User: The target is a Roadblock/LAMTOR2 domain-containing protein from Myxococcia: MNSTARSPIRVTPLPRPGRRVAERRKQRSKGTGDAIELALSAAAQGSDLDVVLIADDYGMLVASSSTDLDLEMLAAITPIVSRGRAKATIKRNGEHRDLSVKSIKVLGETLHVAALGGQPSTRALGVMRSVTAARRILG

The starting binder is this nanobody: QLQLVESGGGLVQAGGSMRLSCAASGTLTIGWMGWHRQAPGKQRELVAKIHVAIMLYDDSVKGRFTISRDNTKNTVYLQMNSLKVEDTAVYYCAAHVEVPNVDTYWGQGTQVTVSS

Structure prediction before any mutation:
């Protein structure tokens, strides 16, 4: 379906929550944001990953493990990777690192949990641990 | 204006390798560059694309094809290894431009034919 990302210019924006709903989510997510980012950092360390991140279906960053990476582009591609047959590789420090993405539904919203680096099997474990954390903390 | 010049296609035996090049000329700032292919009777499909350090590959080519870009020459390369008959297609270079207007520029295409 969206394997032809030859021009991302025609993305139709999804409806956004109203201002008061967004303000409640922002206030609730401050403590939740700390908890999710600690959990993602633990998963990244436990599976020797470069980073774990969560993005929404618009490709906007929701949370991440601690990292010096610029995550805006990585977050932006997660919906594309999760929907299509595309596989993403990122060059970092002269090496190629694979990105794994798993999509989940949390409170009616689609979130994309993505992990970069590591070995394929340990990266898959890191993704699943992060999915479990996301459902528990953000749900 | 942006012009894309492809090179490197041709005939190759299954299991073989081939390298495609696409040079972009013009004054526009290019974001994503990459390759699509169109087999007879099929729609044009993404093969691989690259932006800065991020590379996306179709699942059917991951591990066999490698995309790279020389930003100083605005040139993208596709190294195709372990070629299969089903890789036979016309390969089109594509460049995505966001400024001043969002648009996608295409090359004329180059035939890649993989014989058994």
């Amino acid at each position: 379906m969206n394997s032809t990302a030859r021009s991302p210019i025609r993305v139709t924006p999804l409806p956004r929550p109203g201002r008061r709903v967004a303000e409640r989510r922002k206030q609730r997510s401050k403590g939740t944001g700390d908890a999710i980012e600690l959990a993602l950092s633990a998963a990244a360390q436990g599976s020797d990953l470069d980073v774990v991140l969560i993005a929404d279906d618009y490709g906007m960053l929701v949370a991440s493990s601690s990292t010096d990476l610029d995550l805006e582009m990585l977050a932006a591609i997660t919906p594309i990777v999760s929907r299509g047959r595309a596989k993403a590789t990122i060059k970092r420090n002269g090496e190629h690192r694979d990105l794994s993405v798993k999509s989940i539904k949390v409170l009616g919203e689609t979130l994309h949990v993505a992990a970069l680096g590591g070995q394929p099997s340990t990266r898959a474990l890191g993704v699943m641990r992060s999915v479990t954390a996301a459902r528990r903390i953000l749900g | 204006q942006l012009q894309l010049v492809e090179s490197g296609g041709g005939l190759v035996q299954a299991g073989g390798s081939m390298r495609l090049s696409c040079a972009a000329s013009g004054t526009l700032t290019i974001g994503w560059m990459g390759w699509h292919r169109q087999a007879p009777g099929k729609q044009r499909e993404l093969v691989a694309k690259i932006h800065v350090a991020i590379m996306l590959y179709d699942d059917s080519v991951k591990g066999r094809f490698t995309i790279s870009r020389d930003n100083t020459k605005n040139t993208v390369y596709l190294q195709m290894n372990s070629l299969k008959v089903e890789d036979t297609a016309v390969y089109y270079c594509a460049a995505h431009v966001e400024v001043p207007n969002v648009d996608t520029y295409w090359g004329q295409g180059t035939q890649v034919t993989v014989s058994s």

Where do they meet?

Expert: All structures and binding outcomes here are computed predictions, not measurements. Numbering runs sequentially along each chain, without an antibody scheme.

The binder's CDR2 lies along a target strand, with A53, M55 and Y57 making backbone hydrogen bonds to target K91, T89 and K87. Binder H51 and I54 rest against M73 in a target helix. From the framework, D59 and K62 form salt bridges with target K87 and D98. Both chains have an H96.

User: Binder W32 in CDR1 grazes target M73 and I77, while A53 sits against target K91. Describe how the W32N, A53W variant binds compared with the start, our baseline.

Expert: It is predicted to bind far more weakly, and no reliable pose emerges. Losing the ring at 32 or crowding the strand at 53 could be responsible.

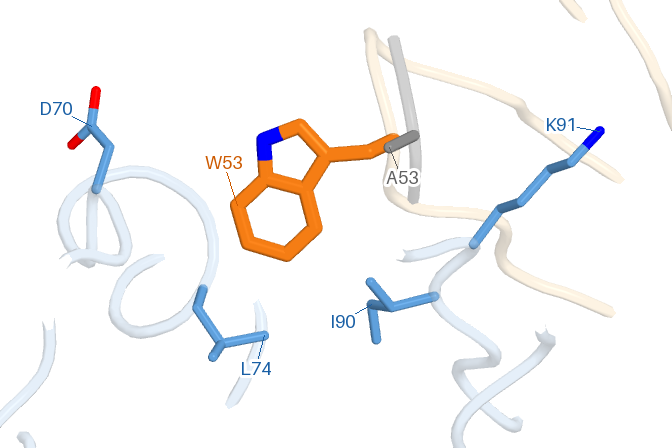
Binder A53W, with the old side chain gray, the new one orange, and target D70, L74, I90 and K91 blue. In every panel, a dashed line is a polar contact in that particular model; the text counts only contacts that most of the models share.

User: Binder H96 in CDR3 has no consistent contact with the target. Consider H96R. Does it raise, lower or preserve binding?

Expert: It lowers predicted binding sharply, leaving the binder's placement uncertain. The old contacts do not explain this, though a long, positive side chain may be unwelcome near the target's arginine-rich N-terminal stretch.

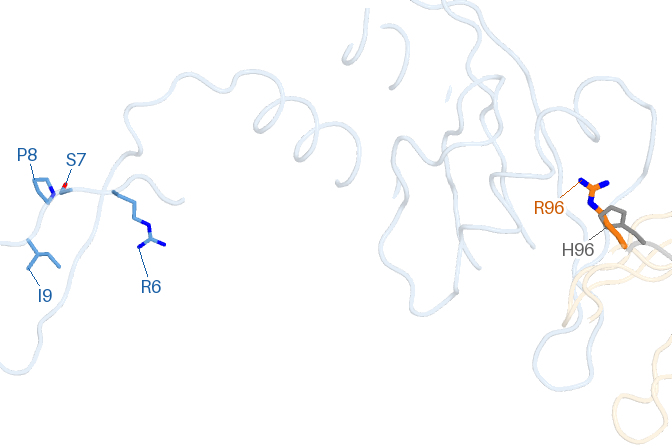
Binder H96R with target R6, S7, P8 and I9.

User: Binder A53 touches target K91 and bonds to its backbone. True or false: A53D changes binding very little.

Expert: False; predicted binding improves, and A53D enters the baseline. D53 keeps the same contacts, while the pose shifts and binder D59 stops packing against target R85. A negative charge near K91 plausibly helps, although no salt bridge appears.

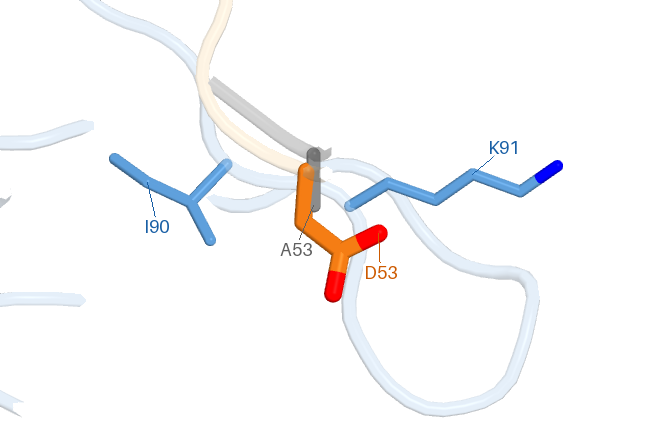
Binder A53D beside target I90 and K91.

User: Binder D53 lies against target K91, and M55 against target T89 and H96. Which better describes the D53Y, M55Y variant: a stronger binder than the baseline, or a weaker one?

Expert: A weaker one, by prediction. The backbone bonds survive in a shifted pose, with Y53 against target M73 and I90, and Y55 against target K91 and H96. The new packing may not repay the loss of the negative charge.

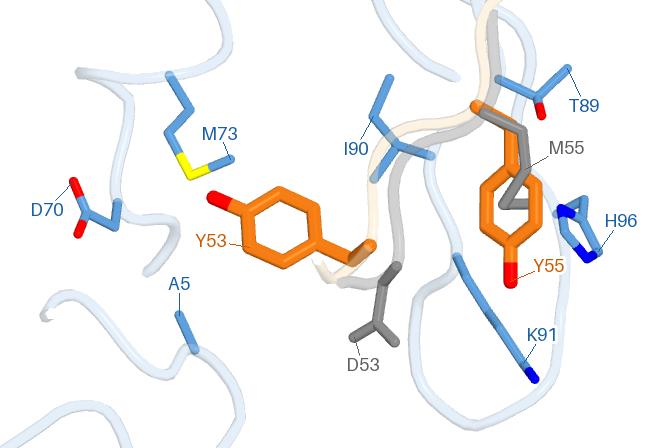
Binder D53Y and M55Y with target M73, T89, I90, K91 and H96, the old binder overlaid on the new pose.

User: At those same strand-pairing positions, is the D53E, M55L variant better, worse or the same as the baseline?

Expert: Far worse in predicted binding, with no dependable pose. Both replacements look conservative, but glutamate reaches farther than aspartate and leucine branches where methionine is flexible. Either change of shape might disturb the pairing.

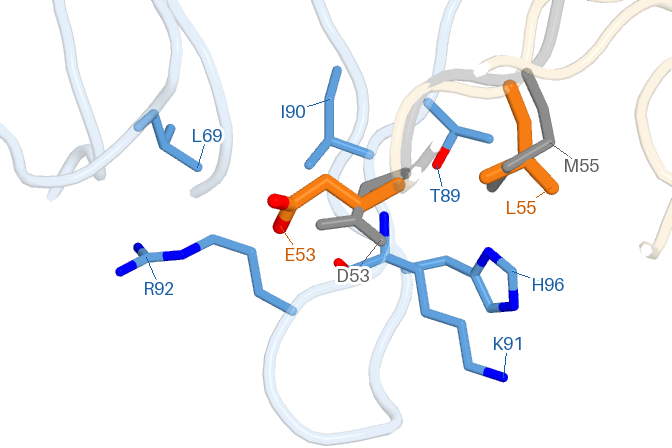
Binder D53E and M55L with target T89, I90, K91 and H96.

User: Binder I54 nestles among target M73, L74 and I90, and M55 meets target T89 and H96. What happens to affinity with I54W and M55N?

Expert: Predicted affinity falls steeply, and the complex has no clear arrangement. Tryptophan may overfill the hydrophobic patch, or asparagine may be too short and polar to cover the strand.

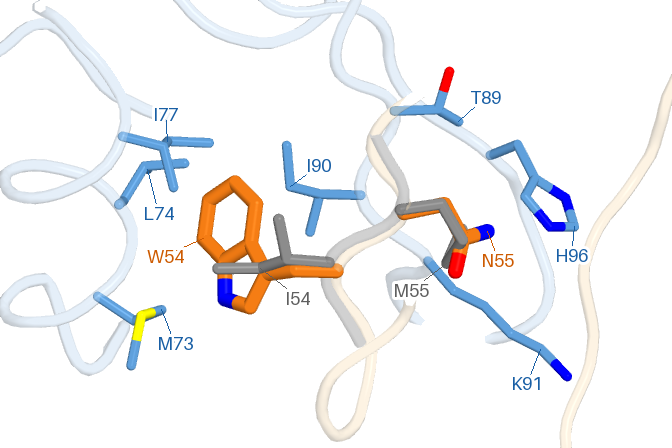
Binder I54W and M55N overlaid on the earlier pose, with target M73, L74, T89, I90 and H96.

User: Binder L56 touches target I77 and A88, next to where M55 pairs with target T89. Describe how the M55R, L56A variant binds compared with the baseline.

Expert: It is expected to bind far more weakly, and it cannot be placed reliably. Arginine brings positive charge near target K91, while alanine removes most of a hydrophobic side chain. Either could be costly.

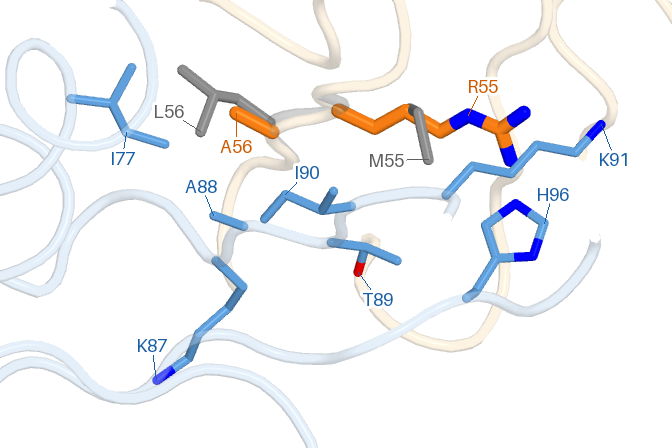
Binder M55R and L56A overlaid on the earlier pose, with target I77, A88, T89 and K91.

User: Neither binder G31 in CDR1 nor V102 in CDR3 holds a lasting target contact. Consider G31I with V102G. Does the pair raise, lower or preserve binding?

Expert: It raises predicted binding, and both join the baseline. I31 only brushes target M73, and G102 has no steady partner, so contacts explain little. A change in loop shape or flexibility is possible.

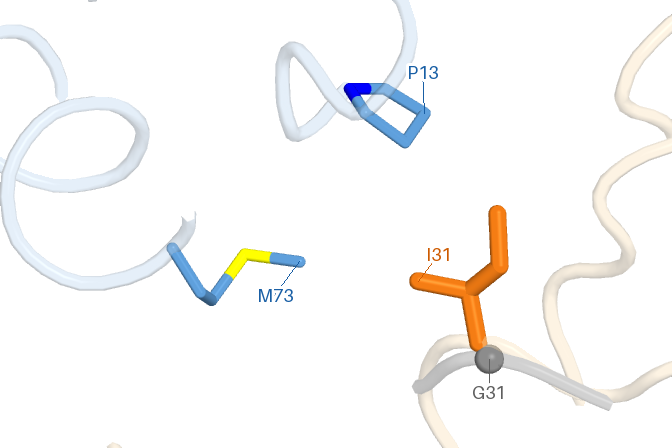
Binder G31I with target P13 and M73, the old binder overlaid on the new pose.

User: Binder H51 leans on target M73, and I54 on target M73, L74 and I90. True or false: H51F with I54F changes binding very little.

Expert: False; modelled binding deteriorates badly, with no trustworthy pose. Phenyl rings at both positions may crowd the helix around M73, though neither replacement can be singled out.

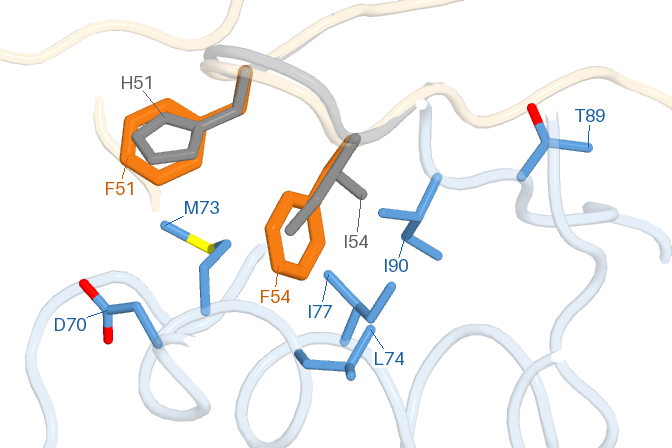
Binder H51F and I54F overlaid on the earlier pose, with target M73, L74, I77 and I90.

User: H51V alone changes that same binder contact with target M73. Is this variant a stronger binder than the baseline, or a weaker one?

Expert: A much weaker one in the prediction, without a settled pose. Short, branched valine probably cannot reach M73 as the ring does, which suggests that hydrophobicity alone is insufficient here.

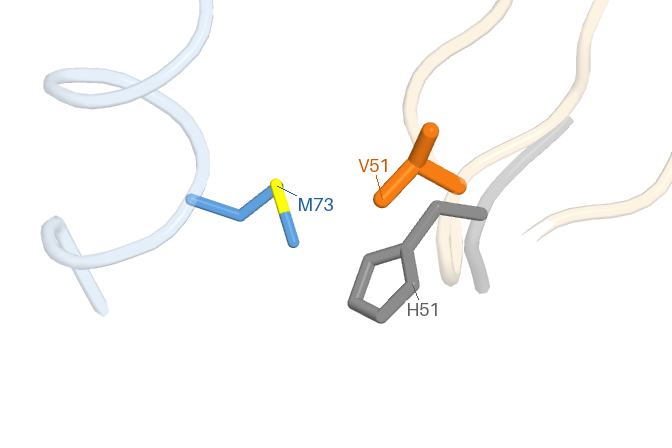
Binder H51V overlaid on the earlier pose, with target M73.

User: Binder D53 pairs with target K91, and I54 fills the patch of target M73, L74 and I90. Is the D53H, I54E variant better, worse or the same?

Expert: Its computed binding is far worse, and its placement is unresolved. Burying glutamate among nonpolar side chains is likely expensive, and histidine also gives up the negative charge near K91.

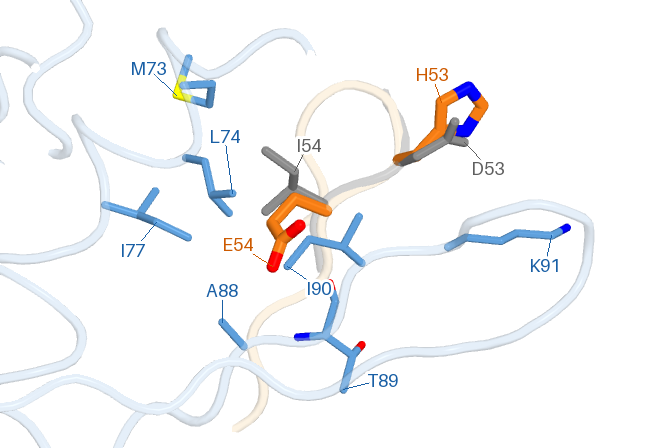
Binder D53H and I54E overlaid on the earlier pose, with target M73, L74, I90 and K91.

User: Binder W32 now rests on target M73 and I77, beside the patch that I54 occupies. What happens to affinity with W32L and I54S?

Expert: Expected affinity drops greatly, and no convincing complex forms. Both side chains shrink and serine is polar, so the pair probably leaves the helix's hydrophobic face poorly covered.

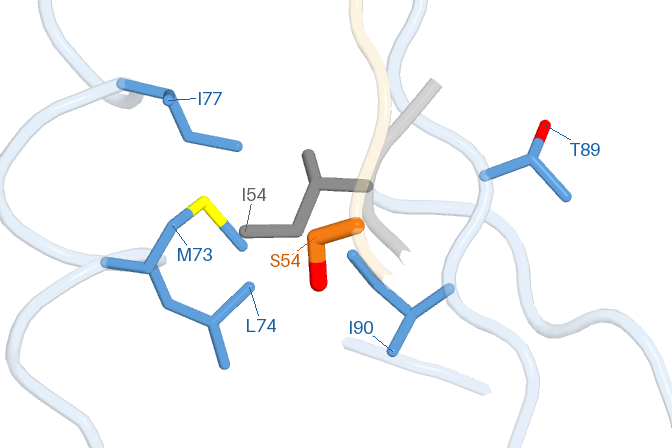
Binder I54S with target M73, L74, I77 and I90.

User: Binder K49 in CDR2 and H96 in CDR3 lack stable target contacts. Describe how the K49S, H96E variant binds compared with the baseline.

Expert: It is predicted to bind far more tightly and becomes the baseline. The pose shifts, engaging the target's N-terminal loop. E96 packs against target P13 and L14, hydrogen-bonds to the L14 backbone and forms a salt bridge with R16, while S49 just grazes L14. Binder W32 gains packing with target L14 and a hydrogen bond to the P15 backbone, and binder H36 meets target V11.

Removing a lysine and adding an acid may make this face more hospitable to the arginine-rich loop, and the smaller serine may leave room for L14. Their shares cannot be separated.

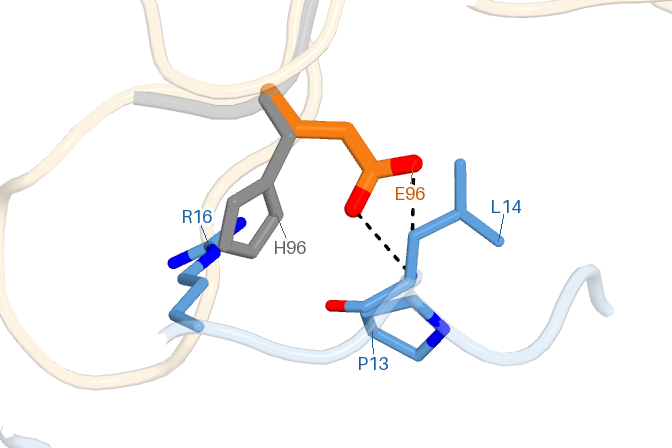
Binder H96E with target P13, L14 and R16, the old binder overlaid on the new pose.

User: Binder H51 touches target M73, and M55 now lies against target K91 and H96. Consider H51Y with M55F. Does the pair raise, lower or preserve binding?

Expert: It roughly preserves predicted binding, so the baseline stays. Y51 keeps target M73 and adds P17, while F55 retains methionine's packing and its backbone bond to target T89. However, binder I54 loses target I90, and binder L56 loses target I77. Gains and losses may cancel.

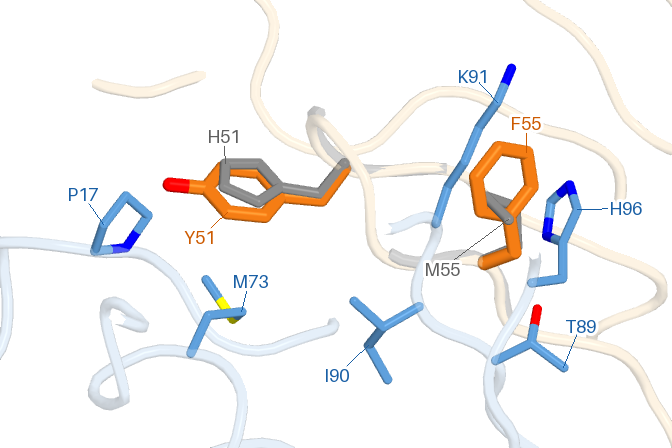
Binder H51Y and M55F with target P17, M73, T89, K91 and H96.

User: Binder E96 engages target P13, L14 and R16, and D103 in CDR3 lightly touches R16. True or false: E96M with D103W changes binding very little.

Expert: True, as modelled, and the baseline is unchanged. M96 packs against target L14 and R16, and W103 against target R6. Glutamate's salt bridge and hydrogen bond disappear, as does binder V97's backbone bond to R16. New packing may compensate, so the salt bridge does not seem indispensable.

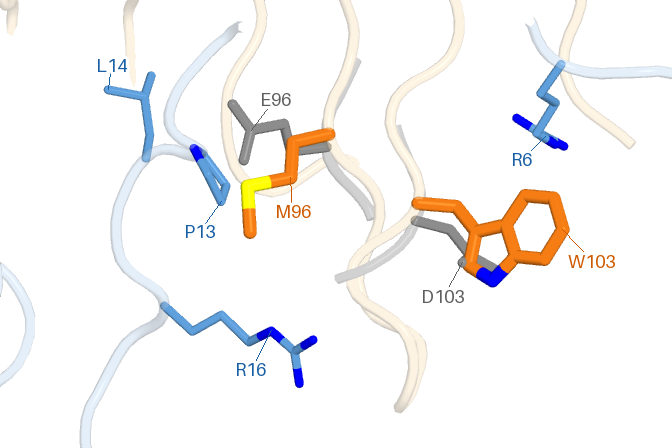
Binder E96M and D103W with target R6, P13, L14 and R16.

User: Which design ranks best overall?

Expert: The one carrying G31I, K49S, A53D, H96E and V102G: QLQLVESGGGLVQAGGSMRLSCAASGTLTIIWMGWHRQAPGKQRELVASIHVDIMLYDDSVKGRFTISRDNTKNTVYLQMNSLKVEDTAVYYCAAEVEVPNGDTYWGQGTQVTVSS

It is predicted to bind far better than the start, with a confidently modelled interface.

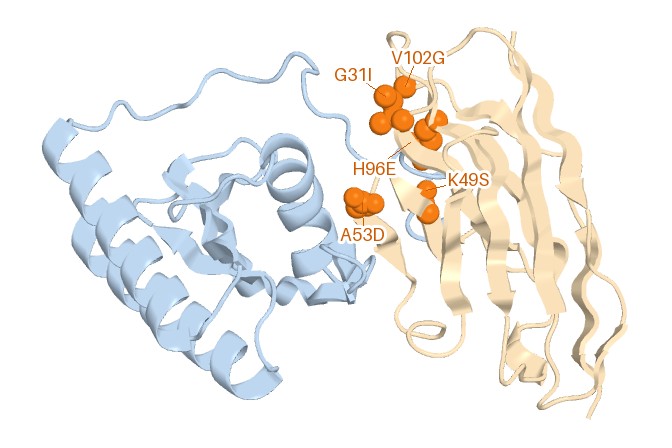
The whole final complex, target pale blue and binder pale orange, with side chains that differ from the start as orange spheres.

User: What does this target want from a binder?

Expert: Along the target strand, the predictions favor backbone pairing through binder 53, 55 and 57, flanked by salt bridges from D59 and K62. Aspartate is preferred over alanine at 53. Methionine suits 55, with phenylalanine tolerated alongside H51Y.

Over the target helix, they favor W32, a ring such as histidine at 51, and aliphatic I54 and L56.

For the target's N-terminal loop, they favor small S49 together with E96, although M96 serves when paired with W103. The backbones of binder V97 and G102 hold target R16, while framework H36, R44 and W106 surround target V11.

They argue against arginine at binder 96 and valine at 51. Shrinking W32 or L56, or making I54 aromatic, polar or charged, also looks risky, though that evidence comes only from paired replacements.